The starting design was a 126-residue nanobody, placed against loops and part of a helix on an RNA ligase domain-containing protein from the PVC group.

Target: MPVPNAENIVRAVTTEKYDGERISPSLFEGRDASVSRLAVVPLEDQWELLRRHVEKPPQRLLALLGEINVGTLARIGLNYAPQPTVLTVEAAPLPEFPSHGVIPQKITRGLATQIVRNLTRHAGPTA

Starting nanobody: QVQLVESGGGPVEAGGSLRLSCAASGRTSDIFMMAWFRQAPGKEREFLSVLLWEGGYTSIADSVKGRFTMSRDPAKITVYLQMNGLKPEDTAVYYCAAALRGRSPGIVTEATFADWGQGTQVTVSS

Folding the sequences together gives this model.
Amino acid sequence: MPVPNAENIVRAVTTEKYDGERISPSLFEGRDASVSRLAVVPLEDQWELLRRHVEKPPQRLLALLGEINVGTLARIGLNYAPQPTVLTVEAAPLPEFPSHGVIPQKITRGLATQIVRNLTRHAGPTA
Amino acid sequence: QVQLVESGGGPVEAGGSLRLSCAASGRTSDIFMMAWFRQAPGKEREFLSVLLWEGGYTSIADSVKGRFTMSRDPAKITVYLQMNGLKPEDTAVYYCAAALRGRSPGIVTEATFADWGQGTQVTVSS
Repeated sequence: MPVPNAENIVRAVTTEKYDGERISPSLFEGRDASVSRLAVVPLEDQWELLRRHVEKPPQRLLALLGEINVGTLARIGLNYAPQPTVLTVEAAPLPEFPSHGVIPQKITRGLATQIVRNLTRHAGPTA
Repeated sequence: QVQLVESGGGPVEAGGSLRLSCAASGRTSDIFMMAWFRQAPGKEREFLSVLLWEGGYTSIADSVKGRFTMSRDPAKITVYLQMNGLKPEDTAVYYCAAALRGRSPGIVTEATFADWGQGTQVTVSS
């Protein structure tokens, strides 16, 4: 089921993809990039939820949440001059991850770089 | 390079509490993560906790979860380890460590950390 352009999503950024300053484009590179819908789970609850799915505590850590609007994601794809790309988000709920979605399309490194540059970063847990 | 100085160790009775401090100085703007490790006599160094400097998120090893808490004072560039319910098996040298920006750490291990303090002894008597 397609996620509306009005929604915002987050992608978990682990310490494998973040060095304290830069988010690696490999965060989005490939197919079926997993995201979490803010319309289903509010931002403050995303940290605990995503840690369960991406961390191997205590040493594999979730460092940031990268937020983007679905409509903005689509525009980045269509405006990608080397190869305009249709980017969509599909709802793909899982038993313990009801907000789960995927970006099914193949994202090249160049396109991933443009996506990463447009993320709003949320560092650390907030109350 | 970041210099790290631990303090707050010492003798304590079983069931007691201690708060360790680790003050950072030098190129502290380069800090990405700070961590606590310990090493008991005859054992390998054990990971206890890590703090992501931006935002203050902490993660605690299962072996001490519920008893140990990591925190920070960003103004003093200092991290703390609050240790409650201390047991004789907590006897060890406790080390503070810092990992610097510019290299993704992956899984957080001893090798992740470039800068280390000299350690502070904690001795828990029964």

Numbering runs sequentially along each chain, without an antibody scheme. CDR1's Phe32 rested on target Thr15 and Tyr18 to Gly20, while framework Phe47 met target Pro58. CDR2 covered target Leu61 and Ala63 and reached the helix at Arg51. CDR3 used its backbone to hydrogen-bond with target Thr15, Asp19 and Gln59.

All structures and effects here were computed, not measured, with each effect based on a prediction model's assessment of the interface. Each variant carried one nanobody substitution and was compared with the parent, the best design up to that point.

## Variant 1: p.Ser59Ala

CDR2's Ser59 only grazed target Pro58 and Leu61. With alanine, the ranking was essentially unchanged, and serine stayed. Ala59 packed against target Pro57, but the hydroxyl apparently mattered little either way.

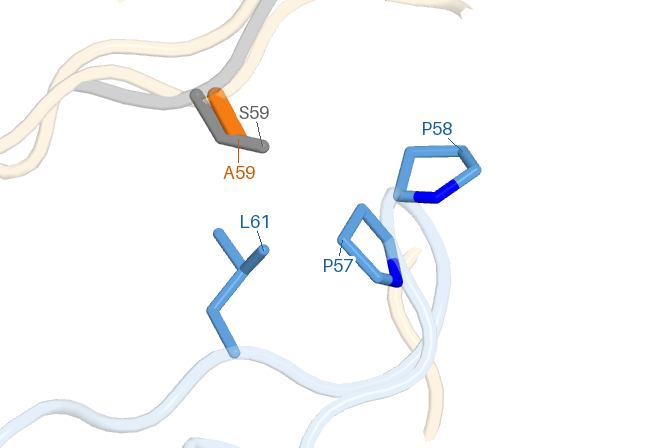
p.Ser59Ala beside target Pro57, Pro58 and Leu61, with the old side chain gray, the new one orange and the target blue. These views use one predicted model apiece and draw its polar contacts as dashes; the text follows the consensus of the predictions, so the two can differ.

## Variant 2: p.Tyr57Arg

Tyr57, in CDR2, packed against and hydrogen-bonded to target Arg51 and Glu55. Arginine improved the modelled interface, and this variant became the parent. Arg57 formed a salt bridge with Glu55, which plausibly outweighed the repulsion from nearby Arg51.

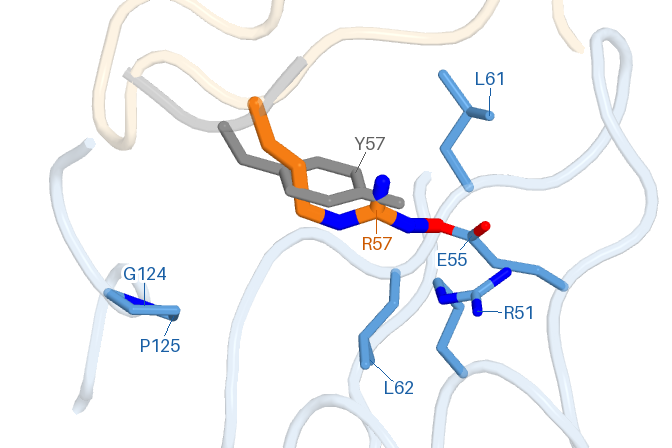
p.Tyr57Arg with target Arg51, Glu55, Leu61 and Leu62.

## Variant 3: p.Gly55Asn

CDR2's Gly55 brushed target Ala123, Pro125 and Thr126. Asparagine left predicted binding about level and was not kept. It hydrogen-bonded to the backbone of target Ala123 and Ala127, but nanobody Pro105 lost its packing on target Lys17, perhaps cancelling the gain.

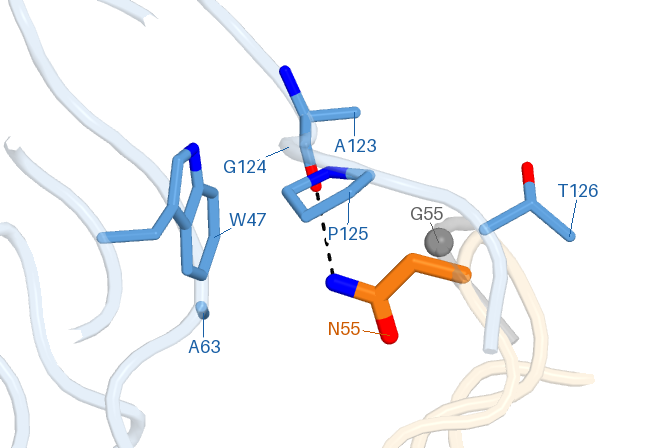
p.Gly55Asn near target Trp47, Ala63 and Ala123 to Thr126.

## Variant 4: p.Ile107Leu

In CDR3, Ile107 lay against target Glu16 and Gln59. The leucine variant ranked better and took over as parent. Leu107 touched the same residues, while neighbouring Gly106 gained a backbone-to-backbone hydrogen bond with target Thr15. Moving the side-chain branch farther from the backbone may have let the loop settle.

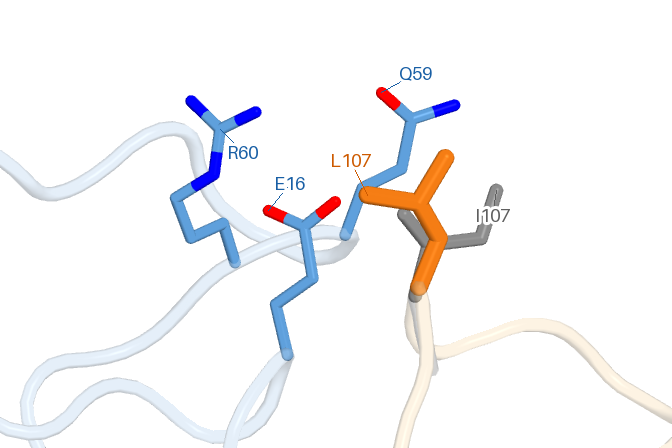
p.Ile107Leu with target Glu16, Gln59 and Arg60.

## Variant 5: p.Glu54Leu

CDR2's Glu54 hydrogen-bonded to target Tyr18 and packed on Ala123. Predicted binding was weaker with leucine, so glutamate remained. Leu54 still met Ala123, but a hydrocarbon side chain cannot hydrogen-bond to tyrosine, which may have contributed.

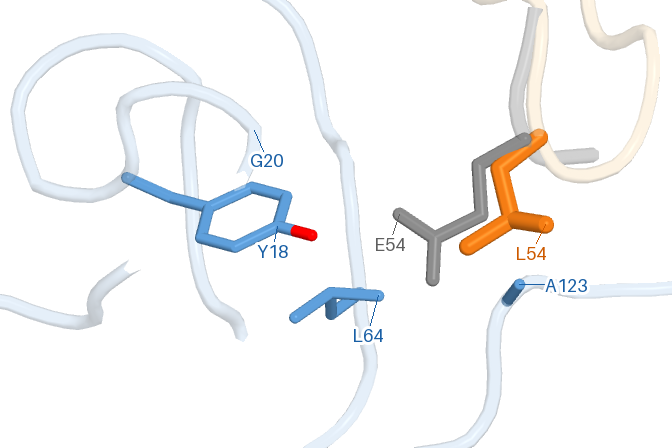
p.Glu54Leu among target Tyr18, Gly20, Leu64 and Ala123.

## Variant 6: p.Val108Pro

CDR3's Val108 packed on target Pro58 and Gln59 and shared a backbone hydrogen bond with the latter. The modelled interface deteriorated sharply with proline, which was discarded. Pro108 kept the packing but lost the bond, and contacts shifted across CDR1 and CDR2. Proline lacks an amide hydrogen and restricts the backbone, both likely drawbacks here.

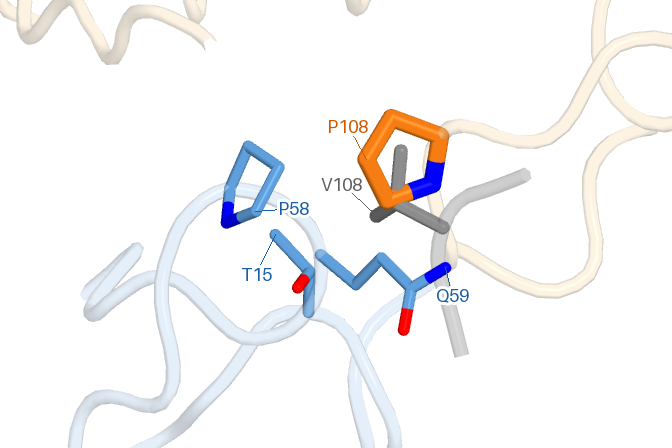
p.Val108Pro beside target Thr15, Pro58 and Gln59.

## Variant 7: p.Gly55Asn

This substitution returned on the parent carrying Leu107, where Gly55 skimmed target Ala123 to Ala127. It ranked worse and was dropped. Asn55 made the same bonds as before, but nanobody Arg57 and Gly106 lost theirs to the backbone of target Leu62 and Thr15, respectively. This parent may simply have had more to lose.

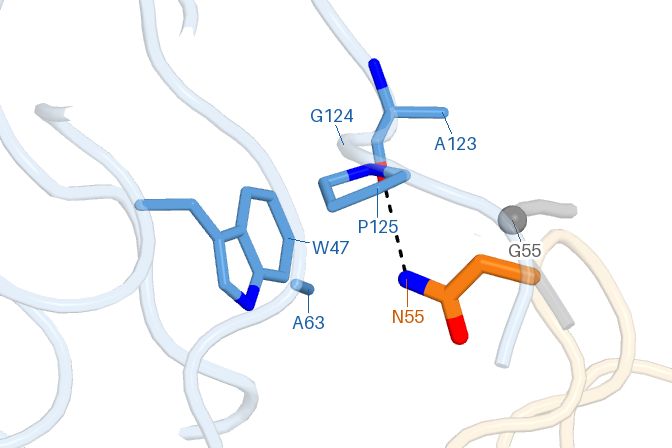
p.Gly55Asn with target Trp47, Ala63 and Ala123 to Pro125.

## Variant 8: p.Gly106Asp

Gly106, in CDR3, bonded backbone to backbone with target Thr15. Aspartate weakened predicted binding, and the parent stood. The bond vanished, Asp106 hardly reached target Glu16 and Gln59, and nanobody Pro105 came off target Lys17 and Tyr18. A side chain seemed to keep the loop from lying close.

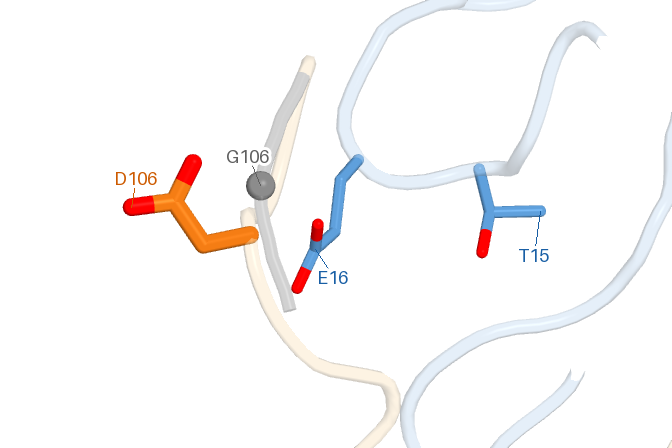
p.Gly106Asp next to target Thr15 and Glu16.

## Variant 9: p.Gly102Met

CDR3's Gly102 made a backbone hydrogen bond with target Asp19. The methionine variant ranked worse and was set aside. Met102 kept that bond and added packing on Asp19, yet nanobody Gly106 lost its bond to target Thr15, suggesting that the bulk disturbed the loop farther along.

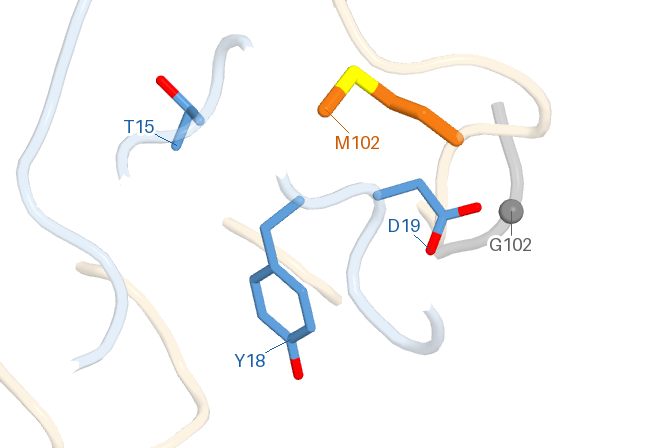
p.Gly102Met with target Thr15, Tyr18 and Asp19, the old binder overlaid on the new pose.

## Variant 10: p.Leu107Val

Leu107 spanned target Glu16 and Gln59. With valine the modelled interface deteriorated, so leucine stayed. Val107 packed only on Gln59, and nanobody Pro105 and Gly106 lost contacts with the target's Thr15 to Tyr18 stretch. Valine branches near the backbone like isoleucine, and was probably too short as well.

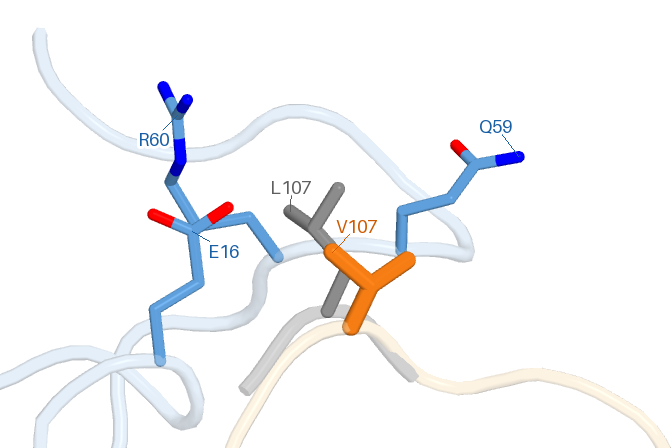
p.Leu107Val with target Glu16, Gln59 and Arg60.

## Variant 11: p.Val108Thr

Threonine, similar in shape but polar, replaced Val108 against target Pro58 and Gln59. Predicted binding was weaker, and valine was retained. Thr108 kept the packing and hydrogen-bonded to Pro58's backbone, but the backbone bond with Gln59 disappeared, apparently a poor exchange.

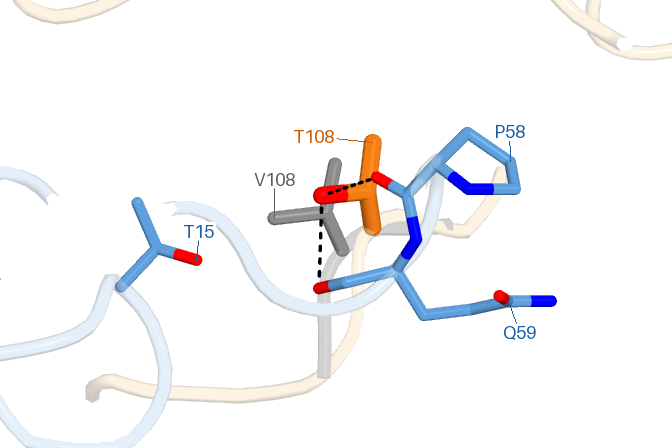
p.Val108Thr beside target Thr15, Pro58 and Gln59.

## Variant 12: p.Gly106Glu

Glutamate took the place of Gly106, the backbone partner of target Thr15. This variant ranked worse, leaving the parent in place. Glu106 merely grazed target Glu16, and both the Thr15 bond and nanobody Pro105's packing were lost. The longer acid evidently fitted no better than aspartate.

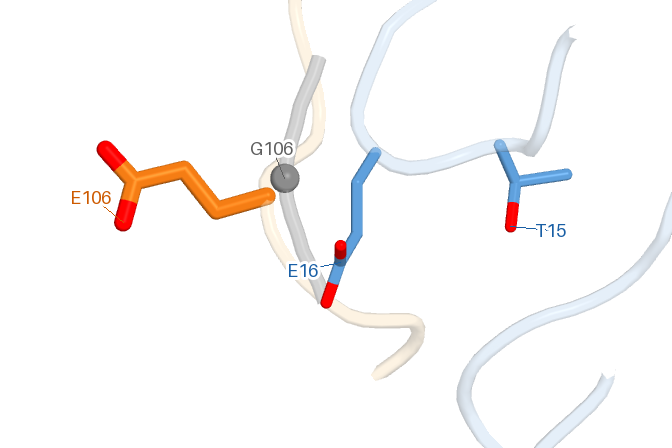
p.Gly106Glu next to target Thr15 and Glu16.

## Variant 13: p.Arg103Tyr

CDR3's Arg103 made only glancing contact with target Asp19. Tyrosine gave weaker predicted binding and was not adopted. Its contact was just as faint, so the contacts did not explain the drop, though losing a positive charge near an aspartate could have mattered.

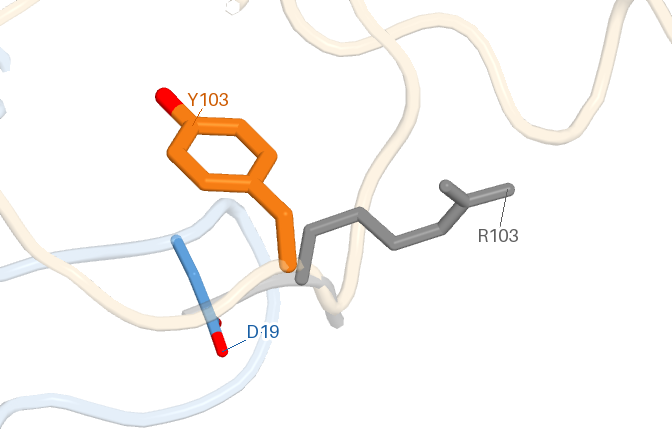
p.Arg103Tyr near target Asp19.

## Variant 14: p.Gly106Leu

Here an uncharged leucine replaced Gly106 at its backbone link to target Thr15. The variant ranked far worse and was rejected. That link broke again, and nanobody Phe32 and Pro105 lost packing on the same target loop. This pointed to bulk or backbone geometry, beyond charge alone, as the problem.

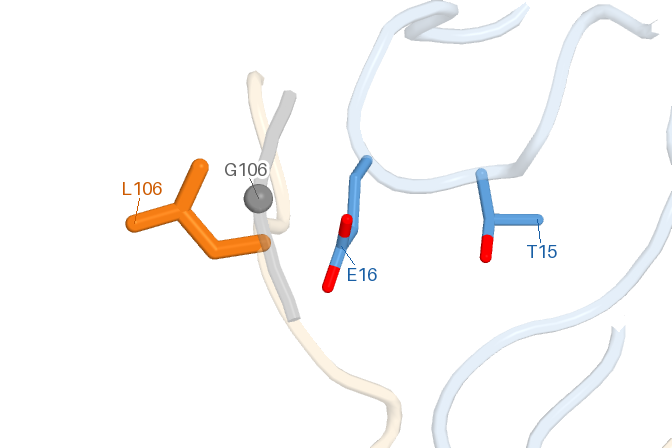
p.Gly106Leu next to target Thr15 and Glu16.

## Variant 15: p.Val108Gly

Glycine removed the Val108 side chain that rested on target Pro58 and Gln59. The modelled interface deteriorated, and the parent was kept. Gly108 scarcely met Gln59 and, like proline and threonine, lost the backbone bond. Valine's nonpolar bulk probably helped hold the main chain in position.

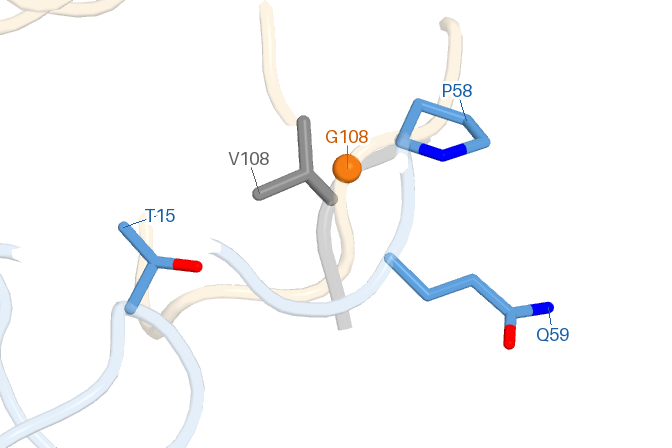
p.Val108Gly beside target Thr15, Pro58 and Gln59.

## Variant 16: p.Ser59Gly

In this parent, nanobody Ser59 packed on target Pro57. Glycine strengthened predicted binding and was carried forward. Gly59 itself touched little, but nanobody Phe47, Val50 and Leu52 gained packing on target Gln59, Pro58 and Thr15, respectively. Some contacts went, including nanobody Glu54's bond to target Tyr18, so that bond was not essential. Removing the side chain, which alanine had not done, may have let the surfaces settle closer.

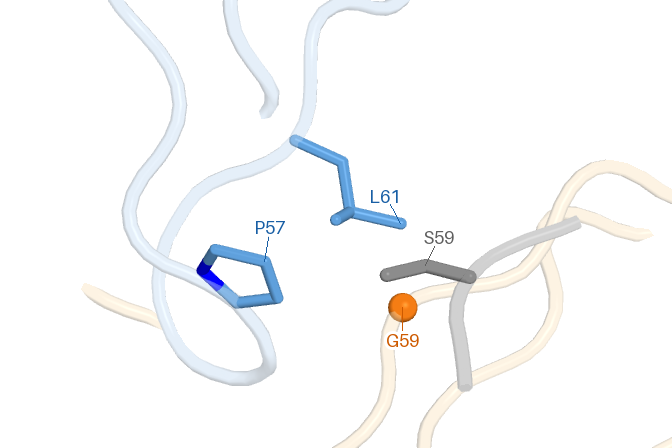
p.Ser59Gly with target Pro57 and Leu61.

## Variant 17: p.Gly106Asp

In the new parent, Gly106's backbone partner was target Glu16. Aspartate made predicted binding much weaker and was not kept. Asp106 lost that bond and only brushed target Thr15 and Glu16, while the packing gained with Gly59 disappeared. Crowding, perhaps worsened by repulsion from Glu16, was the likely cause.

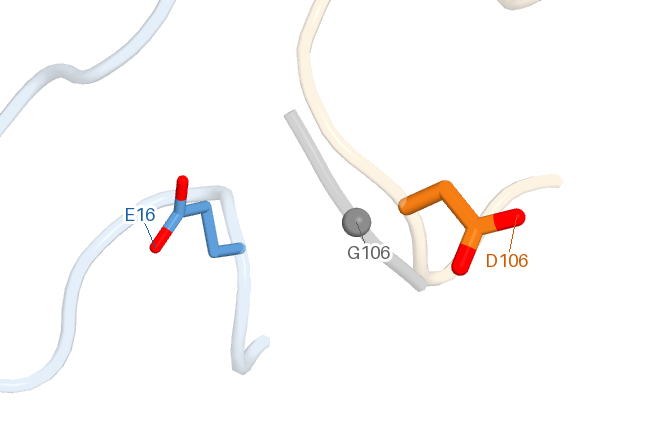
p.Gly106Asp next to target Glu16.

## What this target wants

The best design was variant 16, combining p.Tyr57Arg, p.Ser59Gly and p.Ile107Leu. It ranked far better than the start, with a confidently predicted interface.

Final nanobody: QVQLVESGGGPVEAGGSLRLSCAASGRTSDIFMMAWFRQAPGKEREFLSVLLWEGGRTGIADSVKGRFTMSRDPAKITVYLQMNGLKPEDTAVYYCAAALRGRSPGLVTEATFADWGQGTQVTVSS

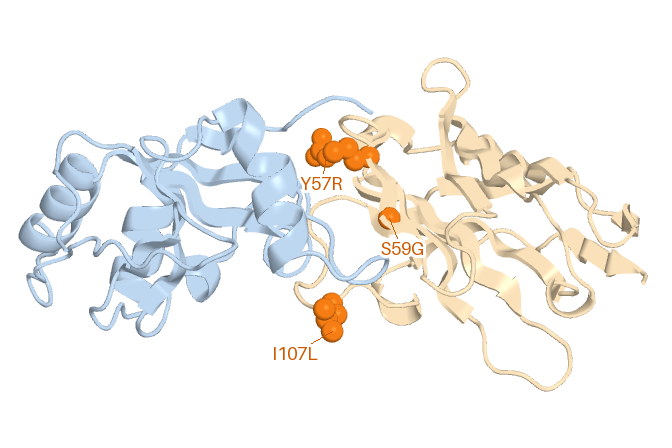
The final complex, with the target pale blue, the nanobody pale orange and side chains that differ from the start as orange spheres.

The predictions favored a CDR3 whose backbone lay close to the target. Gly102 bonded to target Asp19, Gly106 to Glu16 and Val108 to Gln59, while leucine suited position 107, between target Glu16 and Gln59.

In CDR2, they favored arginine at 57, which ended up packing on target Trp47 and bonding to the backbone of Ala63, Ala123 and Pro125, without its earlier salt bridge. Glycine was preferred at 55 and 59. Nonpolar Phe47, Val50 and Leu52 covered target Pro58, Leu61 and Ala63, and Phe32 covered Tyr18 to Gly20, although these nanobody positions were never varied.

The predictions argued against any side chain tried at 106, bulk at 102, a shorter residue at 107 and replacing Val108. They also preferred Glu54 to leucine and Arg103 to tyrosine. Above all, they disfavored substitutions that cost CDR3 a backbone hydrogen bond, even when a new contact appeared in return.